The surface this antibody Fv covers is a mostly helical patch on a Roadblock/LC7 domain-containing protein from Flavobacteriaceae. A helix near the target's C-terminus presents serines at one end, leucines in the middle and a pair of arginines further along, with strand residues and another helix at the edges.

The target sequence is: MPKPIDLDALIEDIDVECGFIFDSDGVLEESMYLDLSENFAAMSSMITTMCREIAEDFELGEIDNIILNAQSGLFVVKKVEEDRYLGVVTYDSSKLALIHRRLQSLFQETEA

The starting Fv is: VH: QITLKESGPTLVKPTQTLTLTCTFSGFSLNFDVTEDSWIRQPPGKALEWLASIFWNDIKAYNPSLKSRLTVTKDTSKNQVVLTMTNMDPVDTATYYCARLDLDGSWYWGQGTLVTVSS VL: DIQMTQSPSSLSTSVGDRVTITCRASQDIIFLVAWYQQKPGKAPKLLIYDASKLQSGVASRFSGSGSGTDFTFTISSLQPEDVATYFCQQDKSKSLTFGQGTKLEIK

Predicted structure:
């Protein structure tokens, strides 16, 4: 049974624009404030798979998160369980450390 | 480990402009995603935040001092520069630079005492 | 602007005692609090970040806990070298704020 994620509370805490949860096959579990969320889940799963393969080829270990830093914002994908990912988007890229620290706290504590 | 060093004048006359430089050295395994801050401490008093500059060149200033402050970054020199105009004896303090890294850890310089007197 | 209210302002206790210092934030800062030690004439030394994470090279007798608005810093067994002033700091907002400090002395 997957652990519940309170997406609304998470979005409020880090003040991001939207969030969504998807699996490695690109199946959307839940989304908040995101149009075309099923398309984004599919695209994000392909990116995650390619990044994981690159990480294996370079011997970097398991993917923990993916950070896309663009001119006007951030897209962050966090692996939350073996087959479960959380994506968030913000238009304030100065929030990268806040987002990273919050996501690590919420999900790294379950692994300790 | 990254280290920070503040440099600039230690004595400034009232009304003059203070320019302080923070120079970063050392190796970090984190991304170059940083928040660099200037913080001062008057003798015997609490710490007071002055200004910050982020890795993406966004800046933030203490509202009570904003008209007097400018923070800039020169990534080619690994430096962050604070300029504070119209110095007054009440601005006498130890001035620190500090860096927040991606993992939430703060690194501080040793500070430089700036005395404002005629 | 997030106010950090620290308690107590001073504390005098014996070597080996447990020391507890608290900070309250004027609004929810999740876990985004750091704890510092500062000795006279020296820069602040980071002990605890993100409420409970021990900085590398810091003794294990120092710890932190809390979330939301109420945060606690603990020294499990006070040592003579722990005489200092201790501060909390929030970095949830871009406008950083600090507690006024707790001066710790040994009886």
């Amino acid at each position: 049974m997957p652990k519940p994620i309170d997406l609304d509370a998470l979005i409020e805490d880090i003040d991001v624009e939207c969030g969504f949860i998807f699996d490695s096959d690109g199946v959307l579990e839940e989304s908040m404030y995101l149009d075309l969320s099923e398309n984004f889940a599919a695209m994000s799963s392909m990116i995650t798979t390619m990044c994981r393969e690159i990480a294996e080829d370079f011997e970097l270990g398991e993917i923990d998160n993916i950070i896309l830093n663009a001119q006007s914002g951030l897209f962050v994908v966090k692996k939350v369980e073996e087959d479960r990912y959380l994506g968030v988007v913000t238009y304030d890229s100065s929030k990268l450390a806040l987002i990273h620290r919050r996501l690590q706290s919420l999900f790294q504590e379950t692994e300790a | 480990q990254i280290t920070l060093k503040e440099s600039g004048p230690t004595l400034v006359k009232p009304t003059q402009t203070l320019t302080l430089t923070c120079t970063f050295s050392g190796f970090s395994l984190n991304f170059d995603v940083t928040e660099d801050s200037w913080i001062r401490q008057p003798p015997g008093k609490a710490l007071e935040w002055l200004a910050s500059i982020f890795w993406n060149d966004i800046k933030a200033y203490n509202p009570s001092l904003k008209s007097r402050l400018t923070v800039t970054k020169d990534t080619s020199k690994n430096q962050v520069v604070l300029t504070m105009t119209n110095m007054d004896p009440v601005d006498t303090a130890t001035y620190y630079c500090a860096r927040l890294d991606l993992d939430g850890s703060w690194y501080w310089g040793q500070g430089t005492l700036v005395t404002v007197s005629s | 602007d997030i106010q950090m209210t620290q308690s107590p302002s001073s504390l005098s206790t014996s070597v080996g005692d447990r020391v507890t210092i608290t900070c309250r934030a004027s609004q929810d800062i999740i876990f985004l609090v750091a704890w510092y030690q500062q000795k006279p004439g020296k820069a602040p030394k980071l002990l605890i970040y993100d409420a409970s994470k021990l900085q590398s090279g810091v003794a294990s007798r120092f710890s932190g806990s809390g979330s939301g608005t109420d945060f606690t810093f603990t020294i499990s067994s006070l040592q003579p070298e722990d005489v200092a002033t201790y501060f909390c700091q929030q970095d949830k907002s871009k406008s950083l704020t600090f507690g006024q400090g707790t001066k710790l002395e040994i009886k």

Every structure here is a prediction, and effects on binding are judged from those computed interfaces rather than measured. Numbering runs sequentially along each chain, not by an antibody scheme. Binder residues carry VH or VL, and all others belong to the target. Each variant is made from the best design so far, called the template, and compared with it.

At the start, VH covers the stretch from S93 to H100 and reaches N69 on a strand. VL lies over L98, R101 and R102, with VL D50 and VL D91 forming salt bridges to R101.

The first variant combines VH D32F, VH W55Y, VH D103Y and VL F31D. Predicted binding is greatly reduced. In the template, VH W55 in CDR-H2 rests against N69, S93 and L96, and VL F31 in CDR-L1 against R101, R102 and S105, while the two VH aspartates make little or no contact. The variant cannot be placed reliably on the target, so no single change can be blamed.

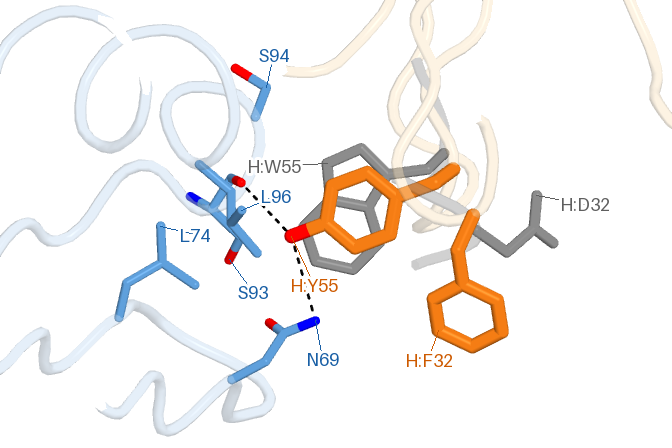
VH W55Y and VH D32F are shown with N69, S93 and L96, with old side chains in gray, new ones in orange and target residues in blue. In every panel, a dashed line is a polar contact in that particular model; the discussion ignores those that don't recur across predictions.

With VL L32F, in CDR-L1, predicted binding is improved. The leucine touches L98, and the phenylalanine keeps that contact while extending to R101. A broad, flat ring probably suits a spot where it can cover both a leucine and the long side chain of an arginine. Elsewhere, VH I58 settles against S94. This variant becomes the template.

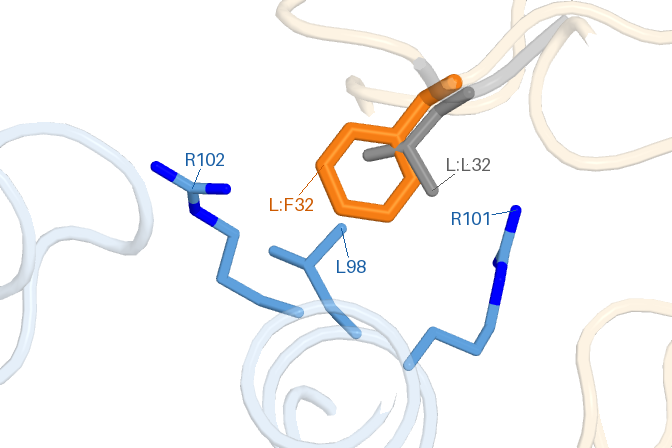
VL L32F is shown with L98, R101 and R102.

VL F32D puts an acid at the same position and is predicted to bind more weakly. The aspartate still touches L98 and forms a salt bridge with R102, but gives up the packing against R101. VH contacts shift too, with gains at K95 and A97 and a loss at L96. The new charge pairing apparently does not repay the loss of the ring, and the template keeps VL F32.

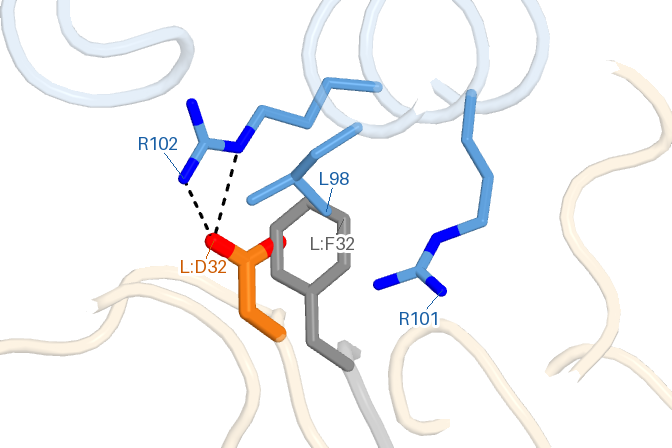
VL F32D appears alongside L98, R101 and R102.

VH L102I, in CDR-H3, leaves predicted binding essentially unchanged. Leucine lies against L96, A97 and H100, while isoleucine, which branches closer to the backbone, keeps only A97 and H100. This suggests that the contact with L96 is dispensable here. The template keeps its leucine.

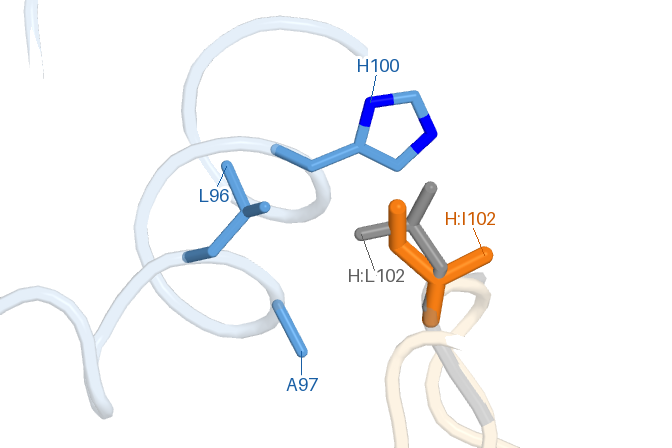
VH L102I is drawn with L96, A97 and H100.

The VL F32A variant is predicted to bind much more weakly. Where the ring covers L98 and R101, alanine's methyl group makes no lasting contact, and neighboring VL F31 loses its touch on S105. New contacts appear, including VL Y49 against R101 and a salt bridge from VH E35 to K95, but they do not seem to compensate for the uncovered surface. The change is dropped.

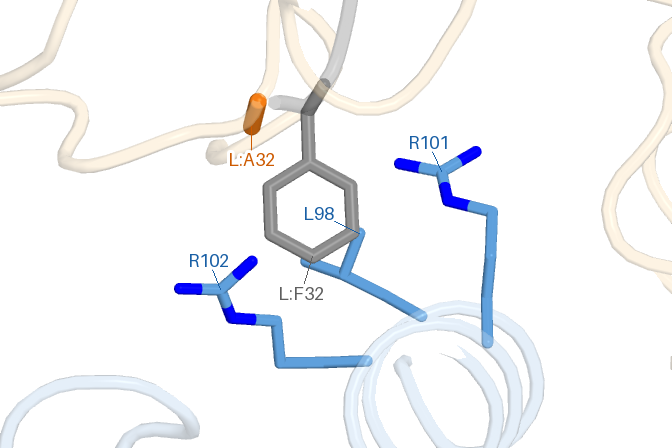
VL F32A is shown beside L98, R101 and R102.

With VL D50Y, in CDR-L2, predicted binding falls sharply. The aspartate forms a salt bridge with R101, whereas the tyrosine variant has no dependable modelled position on the target. Losing the charge, adding a bulky ring beside the arginine, or both could be responsible. VL D50 stays.

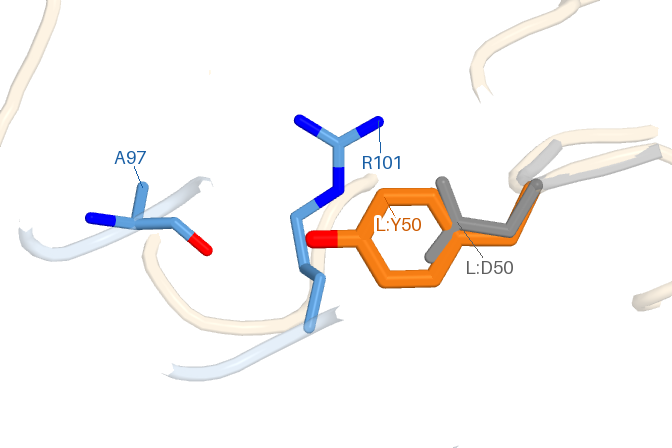
VL D50Y is laid onto the template's pose, with A97 and R101 drawn.

VL F31E, in CDR-L1, is predicted to bind more tightly. The phenylalanine lies across R101, R102 and S105, while the glutamate makes a salt bridge with R102 and a hydrogen bond to S105. Next door, VL F32 now also leans on R102. A carboxylate seems a better match than a ring for this charged, polar end of the helix. The change joins VL L32F in the template.

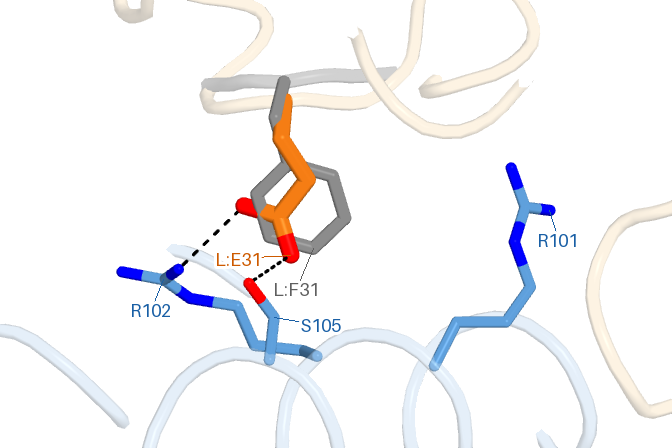
VL F31E appears with R101, R102 and S105.

The next variant carries VH N56S, VL E31D, VL F32A and VL K92Y, and its predicted binding is greatly reduced. In the template, VH N56 only grazes S93 and S94, VL K92 hydrogen-bonds to the backbone of D13, and VL E31 and VL F32 engage the arginine patch. No trustworthy complex emerges to show what replaces these contacts. VL F32A is a plausible contributor, given its earlier effect alone, and none of the changes is kept.

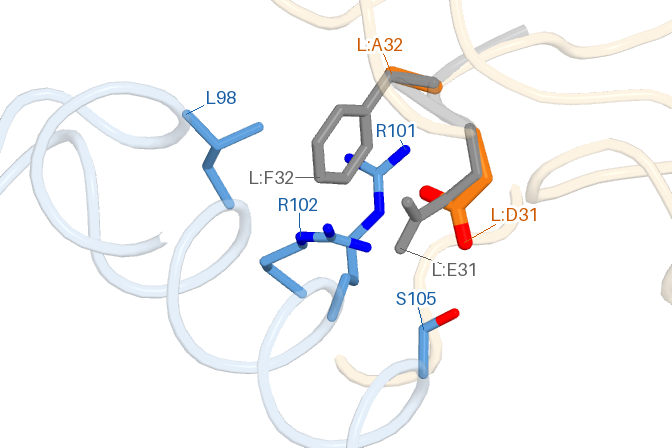
VL F32A and VL E31D are overlaid on the template's pose, with L98, R101, R102 and S105.

For VH L102M, predicted binding is about the same as the template's. The flexible methionine touches H100 but lacks the leucine's contacts with L96 and A97. As with isoleucine, the position appears to tolerate a different hydrophobic shape of similar size. The template is left as it is.

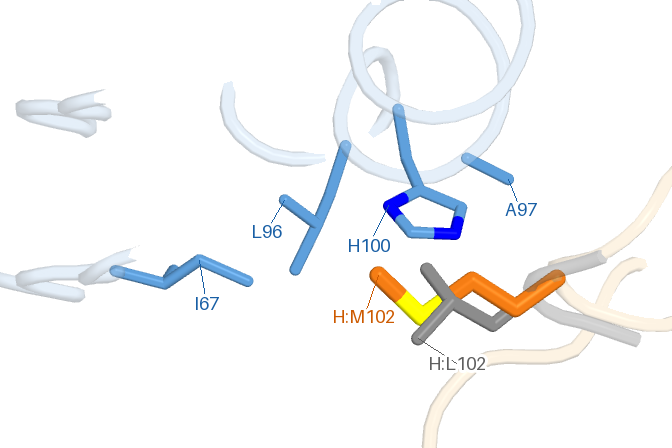
VH L102M is shown with I67, L96, A97 and H100.

VL E31D, now on its own, is predicted to bind far more weakly. Aspartate has the same charge as glutamate but is one methylene shorter. It keeps the hydrogen bond to S105 and loses the salt bridge to R102, and VL K92 also lets go of the D13 backbone. The likely lesson is that an acid here has to be long enough to reach the arginine. The glutamate stays.

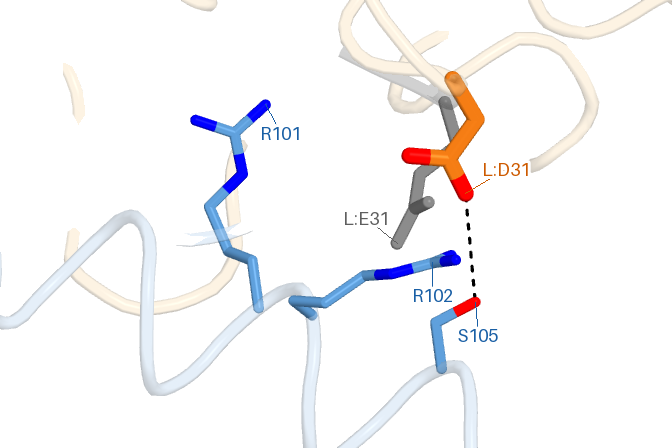
VL E31D is drawn beside R101, R102 and S105.

Combining VH F54L, VH W55H, VL F32S and VL D91E greatly reduces predicted binding. These changes shrink the aromatic side chains that cover S94 (VH F54), the patch around N69 and L96 (VH W55), and L98 with the arginines (VL F32). They also lengthen an acid paired with R101. The variant's placement is too uncertain to separate these effects, and it is set aside.

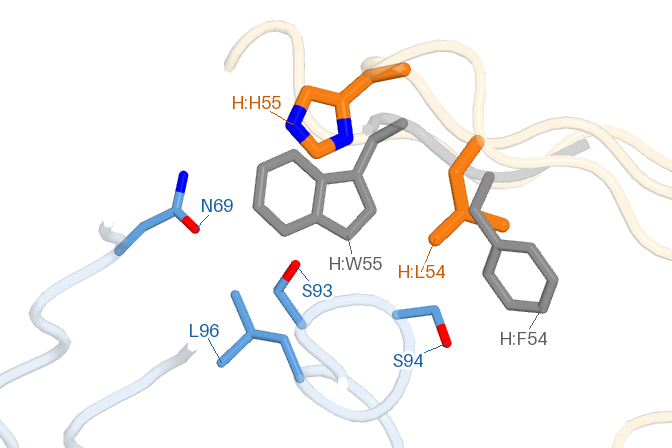
VH W55H and VH F54L are laid onto the template's pose, with N69, S93, S94 and L96.

Another variant combines VH E35Q, VH N56D, VH I58L and VH L102M. Predicted binding is improved. In CDR-H2, VH N56 only brushes S93 and S94, whereas the aspartate nestles against both and hydrogen-bonds to S93 and the backbone of S94, despite the like charge of nearby D92. VH L58 rests on S94, which the template's isoleucine hardly reaches, and VH W55 gains a hydrogen bond to the backbone of S93.

VH M102 touches L96 and H100 but not A97, and VH position 35 makes no lasting contact before or after. The closer fit around the serines is a plausible source of the gain, although no change can be credited individually. All four enter the template.

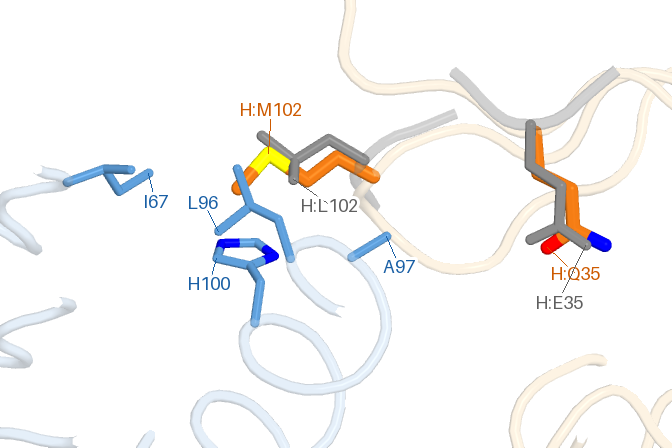
VH L102M and VH E35Q are shown with I67, L96, A97 and H100.

With VH D56L, the Fv is predicted to bind much more weakly. The aspartate's hydrogen bonds at S93 and S94 disappear, and the leucine merely skims N69 and A70. VH W55 also stops packing against S93. This serine-rich spot probably favors a small polar partner, since a leucine side chain cannot form hydrogen bonds. The template keeps VH D56.

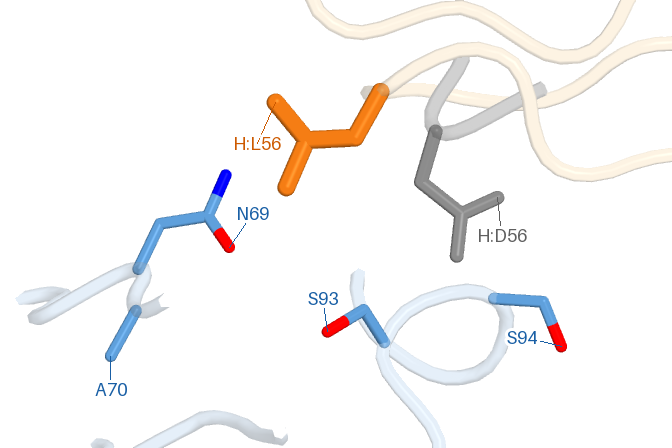
VH D56L appears with N69, A70, S93 and S94.

VL D91Q, in CDR-L3, brings a large reduction in predicted binding. Glutamine still reaches R101, but a hydrogen bond replaces the salt bridge. Packing also loosens between VL E31 and R102 and between VH D56 and S93. A neutral polar group appears to be a poor substitute for the charge, and VL D91 stays.

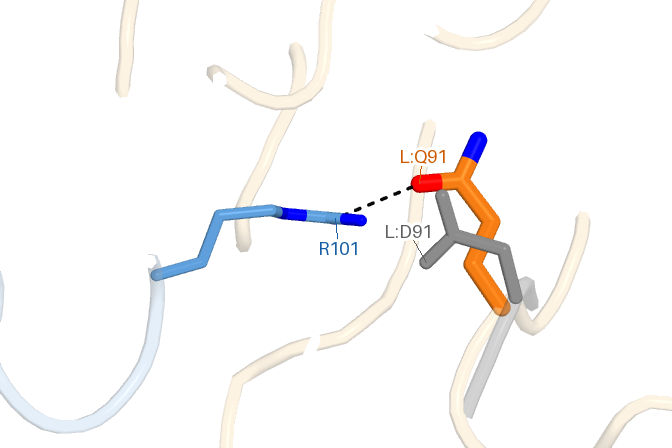
VL D91Q is drawn with R101.

A variant with VH V33Y, VH F54L, VL E31D and VL F32V is predicted to bind far more weakly. It enlarges the valine that touches L96, removes the rings over S94 and L98, and shortens the acid paired with R102. The modelled complex is too uncertain for its new contacts to be read. VL E31D is costly alone and may contribute again, but the other changes are not isolated. The template stands.

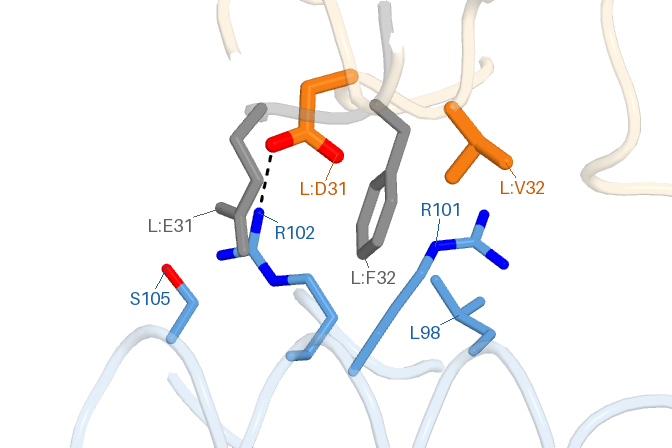
VL F32V and VL E31D are shown with L98, R101, R102 and S105.

The best design overall therefore carries VL F31E and VL L32F together with VH E35Q, VH N56D, VH I58L and VH L102M. It is predicted to bind much more tightly than the starting Fv, and its interface is modelled with confidence.

Its sequence is: VH: QITLKESGPTLVKPTQTLTLTCTFSGFSLNFDVTQDSWIRQPPGKALEWLASIFWDDLKAYNPSLKSRLTVTKDTSKNQVVLTMTNMDPVDTATYYCARLDMDGSWYWGQGTLVTVSS VL: DIQMTQSPSSLSTSVGDRVTITCRASQDIIEFVAWYQQKPGKAPKLLIYDASKLQSGVASRFSGSGSGTDFTFTISSLQPEDVATYFCQQDKSKSLTFGQGTKLEIK

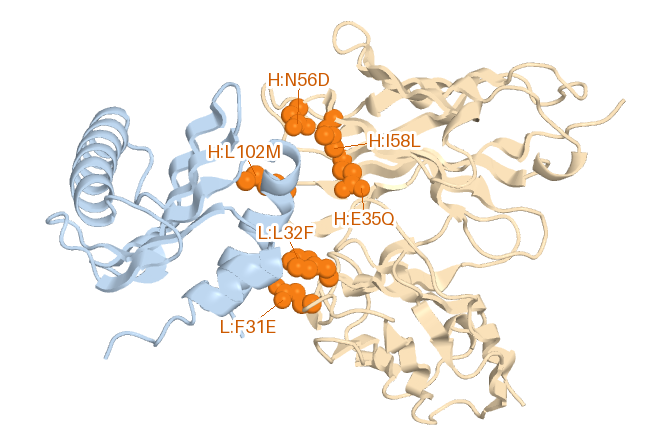
The whole final complex is shown with the target in pale blue, the binder in pale orange and the side chains that differ from the start as orange spheres.

Against this target, the predictions favor surrounding the arginine pair with acids and a ring. VL D50 and VL D91 pair with R101, a glutamate at VL 31 reaches R102 and S105, and a phenylalanine at VL 32 covers L98 and both arginines. Placement matters as much as charge, since predicted binding is improved by glutamate at VL 31 and reduced by aspartate at either VL 31 or VL 32.

At the serine end of the helix, the favored design has a small hydrogen-bonding side chain, VH D56, flanked by VH F54, VH W55 and VH L58, while VL K94 pairs with D92. The individual worth of those supporting residues is untested. VH 102 is more forgiving, with leucine, isoleucine and methionine all meeting H100 and giving similar predicted binding. The predictions argue against neutralizing the acids at R101, shortening VL E31, trading VL F32 for a small side chain, or putting a hydrophobic residue such as leucine at VH 56.